# Designing a minibinder against a TonB C-terminal domain

The starting design is a 76-residue minibinder that lays its first helix across the target's sheet and pairs a short strand with that sheet's edge. The target is a TonB C-terminal domain-containing protein from a Flavobacteriales bacterium. All structures and binding effects here are computed estimates, untested by experiment.

Target: MNKLIITLFLIVPLVGLSQSSEELKFDELFTQLDTMPTYVDGEEALLQFFNENSSMKFIKKKKYGSLVSINFIVSKEGKVYEPKVLVSTTKEKGEEVKRLILLTHWEPGIRKGKKVNVSHNLVVNVE

Starting design: EVRIAARRRALRAALETLRELFGEFAEEFKSPSTRRFLRRLYRQGRRALERGESVFVDPERIFRTARRLSEEEARQ

Modelled complex:
């Protein structure tokens, strides 16, 4: 009888743990864009912002186990809504990225020449 | 619908991240039994993401479990 007898990790749903999130009307969300949302002055500026506002170290080059994937909405005004950690190596890293992303402001996505609300995915590296 | 499309794109991005992370584990654990174990865990994580759940992949637990599996396999 070949049964899986090892529990490797806990998959923990984070539903309902988000604080301070404002709901955004979903029927105006777009995922097919001419231009994706960007952080002002690019990824290096975002990395610097995270490092200045966290006790954790955010790094440019990935290392073993550093990856955190987060999904959030960037509104047509550039504000972040509804962050959700999708993949992380620790709960603490995921929660810190979620806290930090709510402090950011973005250039919005563009579809057919217009600013639109968009679901955006970001991967960051945390030591 | 727009919401469905948004969820599908987020899922694809999350699956790519999960694949990359498990590729890192596969570089650390090259035995066939450990790689089979890692594939099972990847599929577990994929199914969780498909259900809209977050996936937390603890490297220390993976190391401990891979060692334990190797020891159990050797006893057979």

Along the binder's first helix, Ala10 meets target Asn71, Ala13 meets target Asn121, and Ala14, Thr17 and Leu18 cover target Ser69, Leu86 and Val87. Binder Val55 and Val57 form backbone hydrogen bonds with target Leu86 and Ser88. Each round makes swaps in the incumbent, the best binder so far.

1. Is the binder predicted to bind better with alanine 10 to histidine? No, worse. Ala10 rests against target Asn71, whereas the variant finds no reliable placement. The ring is probably too bulky for this spot.

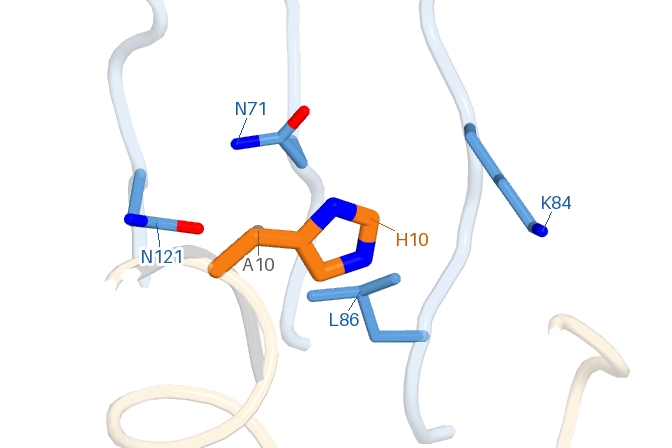
Alanine 10 (gray) to histidine (orange), with target Asn71, Leu86 and Asn121 in blue. Only one of the repeated predictions is pictured each time, with dashes for its possible hydrogen bonds; the description keeps to bonds found in a majority of the models.

2. With alanine 6 to glutamine, does predicted binding drop? No, it holds steady. Alanine only grazes target Thr31 and Ser119; glutamine packs against Leu29, Phe30 and Ser119 and hydrogen-bonds to Phe30's backbone. But the binder shifts, losing contacts with target Thr89 and Val87, which may cancel the gain.

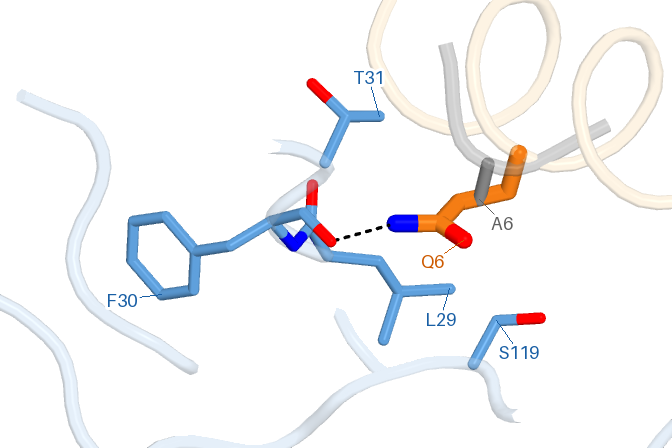
Alanine 6 to glutamine, with target Leu29, Phe30 and Ser119.

3. Do arginine 3 to leucine, phenylalanine 22 to leucine and valine 57 to asparagine tighten or loosen the modelled complex? They loosen it, leaving no dependable pose. Binder Arg3 normally touches target Phe26, Phe22 has no lasting contact, and Val57 pairs with target Ser88. Asparagine favors strands less than valine does, but any of the swaps could be responsible.

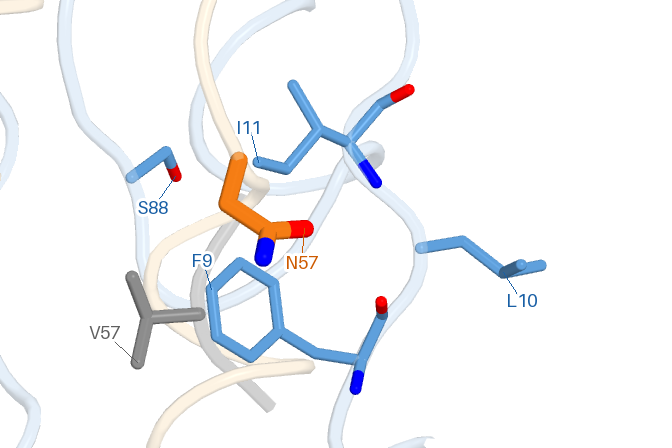
Valine 57 to asparagine, with target Phe9, Leu10, Ile11 and Ser88.

4. What does arginine 40 to isoleucine do to complex formation? It is predicted to leave it unaffected. This second-helix arginine merely brushes target Leu4, and isoleucine makes no stable contact, so little seems at stake.

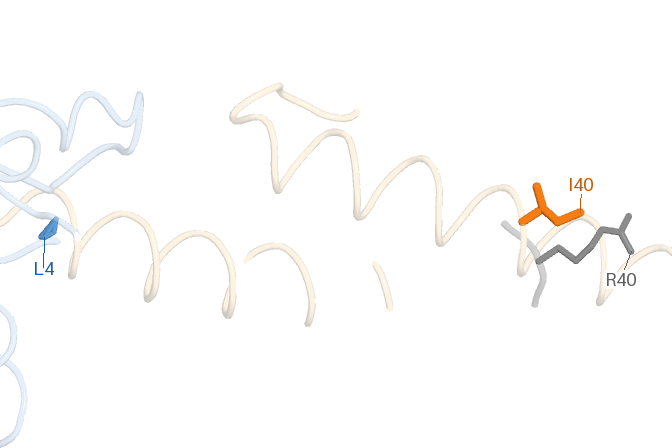
Arginine 40 to isoleucine, with target Leu4.

5. Would arginine 9 to serine, phenylalanine 22 to glutamate and glutamine 44 to threonine hurt the binder's grip? Yes, predicted binding weakens, and the pose becomes uncertain. Of these, only Arg9 steadily touches the target, at Thr31. Serine may lack the reach, or a charge replacing Phe22 may unsettle the binder's fold.

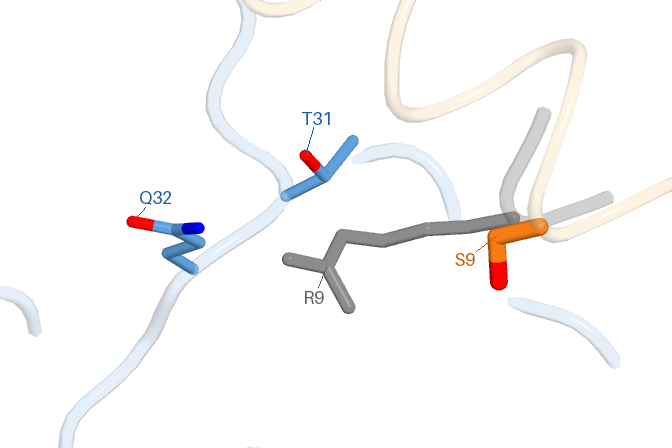
Arginine 9 to serine, with target Thr31 and Gln32.

6. Is binding expected to improve with alanine 6 to valine, alanine 10 to serine and leucine 21 to serine? No, it stays about the same. Valine firms up contact with target Thr31 and Ser119, while the serines loosen contact with target Asn71 and give up Thr89. Gains and losses may balance.

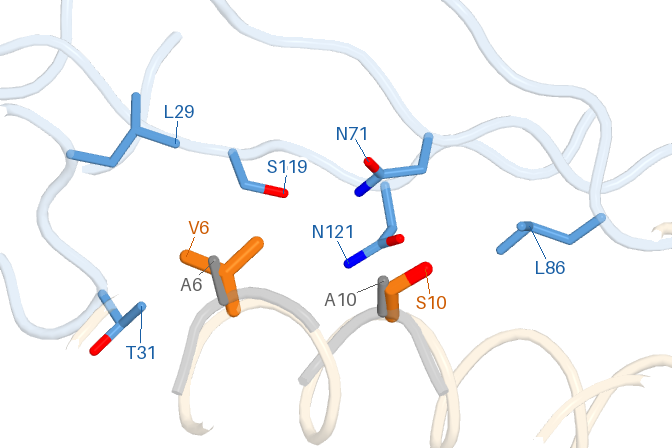
Alanine 6 to valine and alanine 10 to serine, with target Thr31, Asn71 and Ser119.

7. With alanine 14 to glycine, does predicted binding drop? No, it climbs sharply. Alanine presses on target Leu86, whereas glycine only skims Leu86 and Val87. The binder resettles, bringing its Pro59 against target Gly65 while its Leu21 and Leu49 leave target Thr89 and Val87. Glycine usually costs helix stability, but removing the methyl group plausibly lets the helix seat better. This becomes the incumbent.

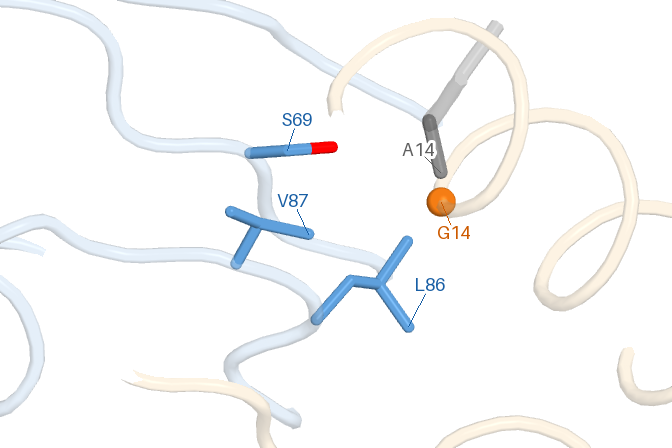
Alanine 14 to glycine, with target Ser69, Leu86 and Val87.

8. Do alanine 5 to threonine and arginine 61 to glycine tighten or loosen the modelled complex? Neither; it is about as stable. Threonine newly reaches target Thr31, while position 61 stays out of contact. A shift adds packing on target Val85, Val87 and Thr89, so the contacts leave the lack of gain unexplained.

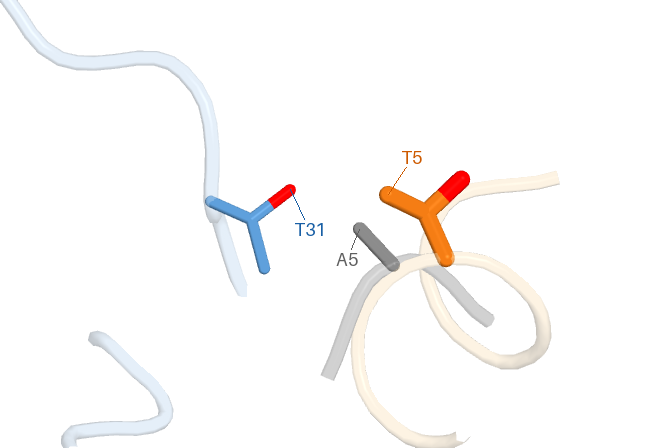
Alanine 5 to threonine, with target Thr31.

9. How do alanine 13 to serine, leucine 18 to phenylalanine and phenylalanine 63 to leucine affect complex formation? It is predicted to be disfavored. Position 13 keeps target Asn121, position 18 adds target Phe9 to Val87, and position 63 sits more firmly on target Tyr64. The binder moves and its Pro59 leaves target Gly65, but these mostly richer contacts do not account for the decline.

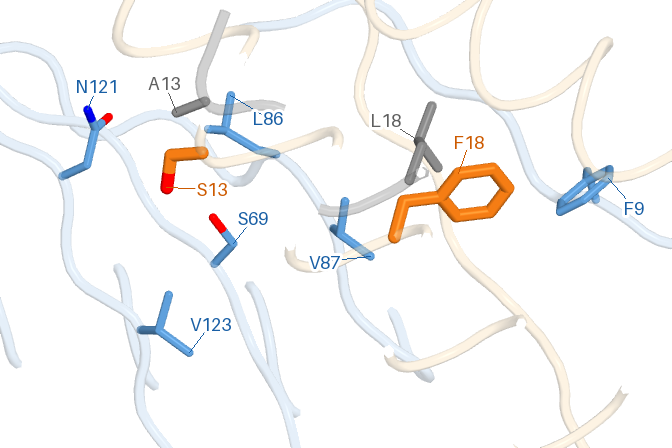
Alanine 13 to serine and leucine 18 to phenylalanine, with target Phe9, Val87 and Asn121.

10. Would valine 2 to glycine and phenylalanine 25 to isoleucine hurt the grip? No, they greatly improve it in the model. Position 2 goes from no steady contact to brushing target Leu29. Isoleucine keeps phenylalanine's contact with target Tyr64, and binder Pro59 gains packing and a backbone hydrogen bond there. The smaller side chain may make room for that tyrosine, though neither swap is tested alone. Both join the incumbent.

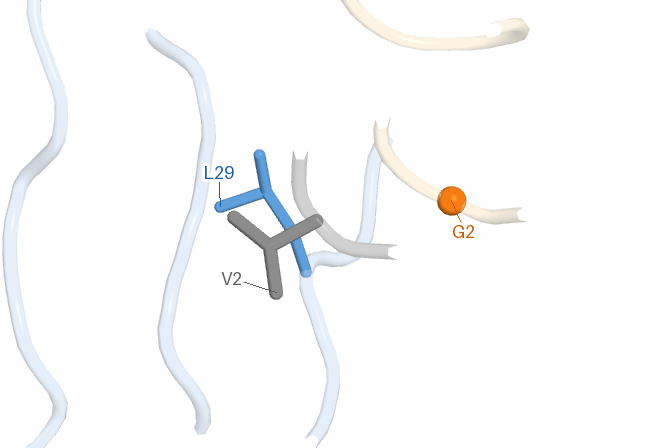
Valine 2 to glycine, with target Leu29.

11. Is the binder predicted to bind better with alanine 6 to serine? No, worse. Light contacts with target Leu29, Thr31 and Ser119 give way to a hydrogen bond with Ser119. That bond may not repay the cost of shedding water, and serine favors helices less than alanine or the earlier glutamine.

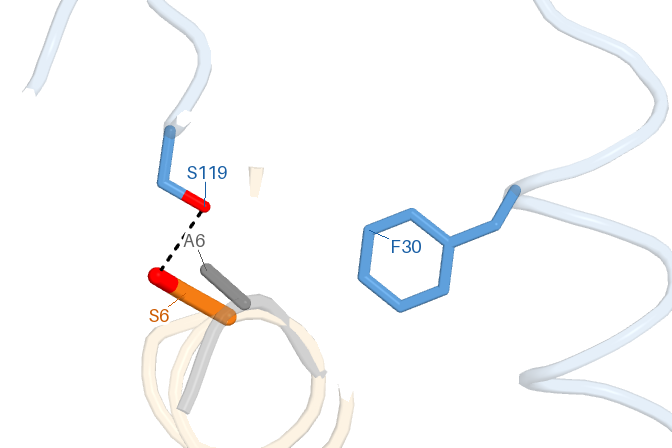
Alanine 6 to serine, with target Phe30 and Ser119.

12. With glutamate 53 to alanine and phenylalanine 63 to methionine, does predicted binding drop? Yes, steeply. Loop position 53 still grazes target Lys84 and Leu86, and methionine still touches target Tyr64, but the pose moves and binder Pro59 loses its hydrogen bond to Tyr64. Removing a negative charge near Lys84 may also matter.

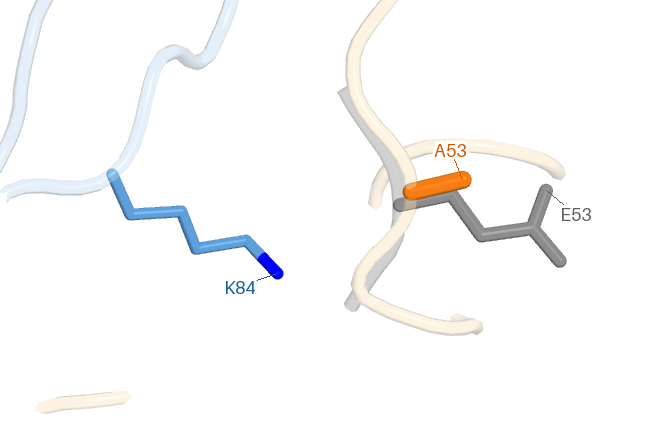
Glutamate 53 to alanine, with target Lys84.

13. Do arginine 7 to glutamate, phenylalanine 37 to tyrosine and phenylalanine 63 to valine tighten or loosen the modelled complex? They tighten it. Positions 7 and 37 make no steady contact before or after, and valine stays on target Tyr64. As the binder shifts, its Glu24 trades a salt bridge with target Lys62 for one with Lys61 and gains a backbone hydrogen bond to Tyr64, while its Glu28 pairs with target Lys63. This apparently outweighs binder Pro59 losing its hydrogen bond and its contact with target Gly65. No single swap can claim the credit, and all three enter the incumbent.

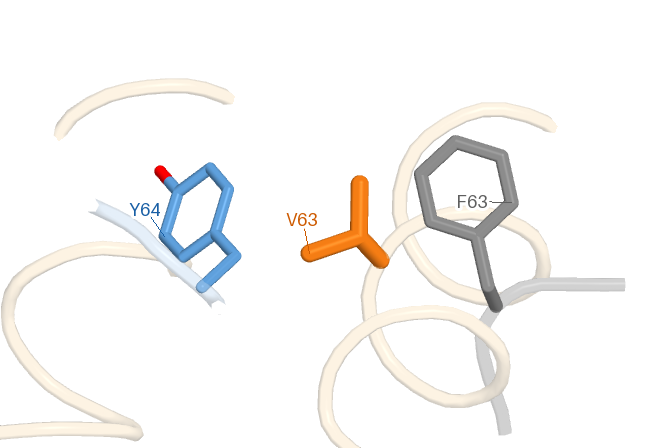
Phenylalanine 63 to valine, with target Tyr64.

14. What does aspartate 58 to asparagine do to complex formation? The prediction is essentially unchanged, despite a shifted pose. Either loop residue only brushes target Thr89, so the charge seems dispensable.

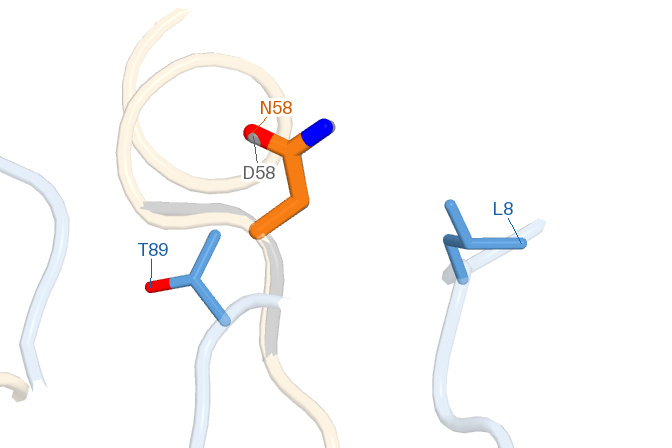
Aspartate 58 to asparagine, with target Leu8 and Thr89.

15. Would glycine 2 to leucine, alanine 13 to leucine and leucine 49 to tyrosine hurt the grip? Yes, predicted binding weakens severely, and no convincing pose remains. The original residues lie by target Leu29, Asn121 and Leu86, respectively. Every swap adds bulk, which suggests crowding without showing where.

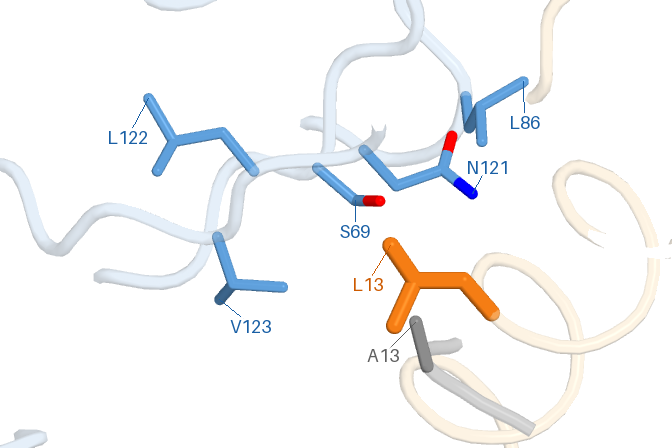
Alanine 13 to leucine, with target Ser69, Asn121 and Val123.

16. Is binding expected to improve with alanine 5 to lysine and phenylalanine 56 to tyrosine? No, it worsens. Position 5 still skims target Thr31, and the strand's ring still packs against target Ser88, Thr90 and Lys91. However, the binder shifts: its Pro59 regains target Gly65, but its Arg9 loses a hydrogen bond to target Ser119's backbone, and its Glu24 loses its bonds to target Lys61 and Tyr64. Those losses are the likely cost.

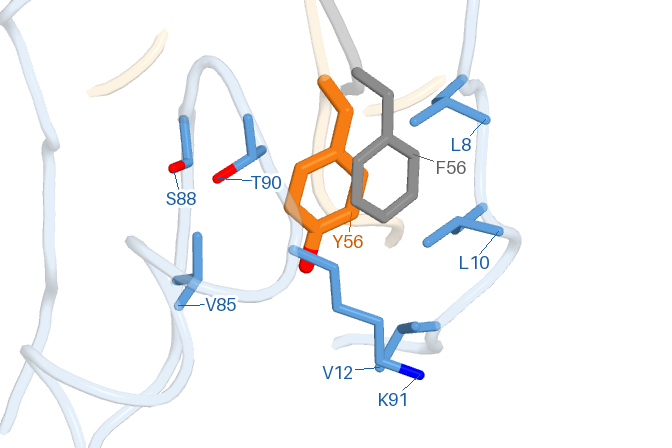
Phenylalanine 56 to tyrosine, with target Ser88, Thr90 and Lys91.

17. With glycine 14 to phenylalanine, does predicted binding drop? Yes, dramatically. The ring packs on target Leu86 and Val87, which glycine only skims, but binder Thr17 loses its hydrogen bond to target Ser69 and its contact with Val87, and binder Leu49 leaves target Leu86. The ring appears to act as a wedge, consistent with glycine outperforming alanine.

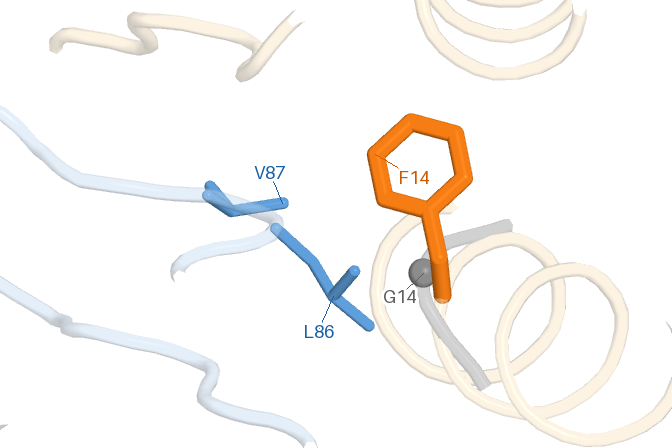
Glycine 14 to phenylalanine, with target Leu86 and Val87.

18. Do glutamate 20 to tyrosine, glutamate 24 to aspartate and leucine 49 to isoleucine tighten or loosen the modelled complex? They loosen it greatly. Both salt bridges to target Lys61 vanish: tyrosine is uncharged, and aspartate, though still bonded to target Tyr64, is probably too short. Isoleucine also barely reaches target Leu86, where leucine packs well, so the blame may be shared.

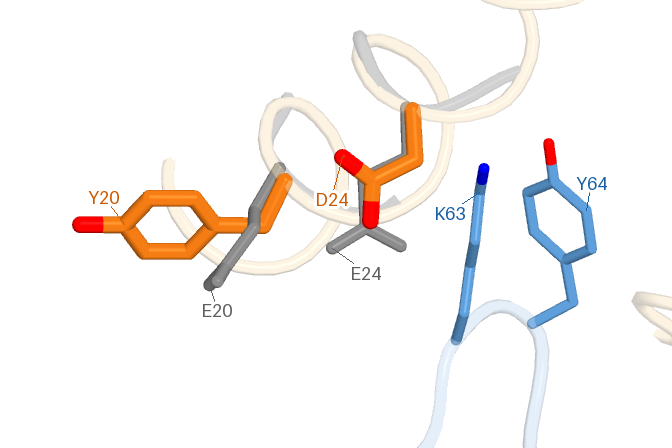
Glutamate 20 to tyrosine and glutamate 24 to aspartate, with target Lys63 and Tyr64.

The best design is the incumbent from round 13, predicted to bind far better than the start, with a confidently modelled interface. It carries Gly2, Glu7, Gly14, Ile25, Tyr37 and Val63.

Final design: EGRIAAERRALRAGLETLRELFGEIAEEFKSPSTRRYLRRLYRQGRRALERGESVFVDPERIVRTARRLSEEEARQ

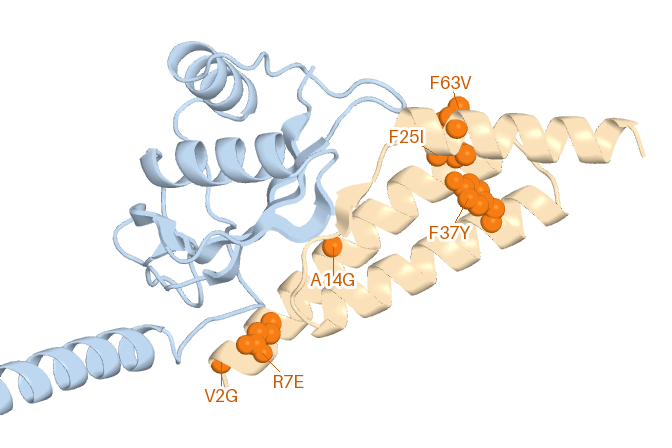
The final complex, with the target in pale blue, the binder in pale orange and changed side chains as orange spheres.

What does this target want? The predictions favor a helix with small residues facing the sheet: glycine at binder position 14 above all, and alanine at 10 and probably 13. That surface lets binder Thr17 hydrogen-bond to target Ser69, while binder Leu18 and Leu49 cover target Val87 and Leu86. Binder Val55 and Val57 pair with the sheet's edge, and Phe56 between them packs against target Ser88, Thr90 and Lys91.

At the target's lysine-rich loop, the favored design offers glutamates at 20, 24 and 28 for Lys61 and Lys63, and surrounds Tyr64 with the binder's compact, nonpolar Ile25, Pro59 and Val63, though this evidence comes from combined swaps. Near the helix's start, binder Arg9 reaches the backbone of target Thr31 and Ser119, and binder Arg3 pairs with target Glu82. The models argue against bulk at 10 or 14, serine at 6, and probably removing or shortening the glutamates at 20 and 24. An added contact is worth little if it displaces those already holding the binder.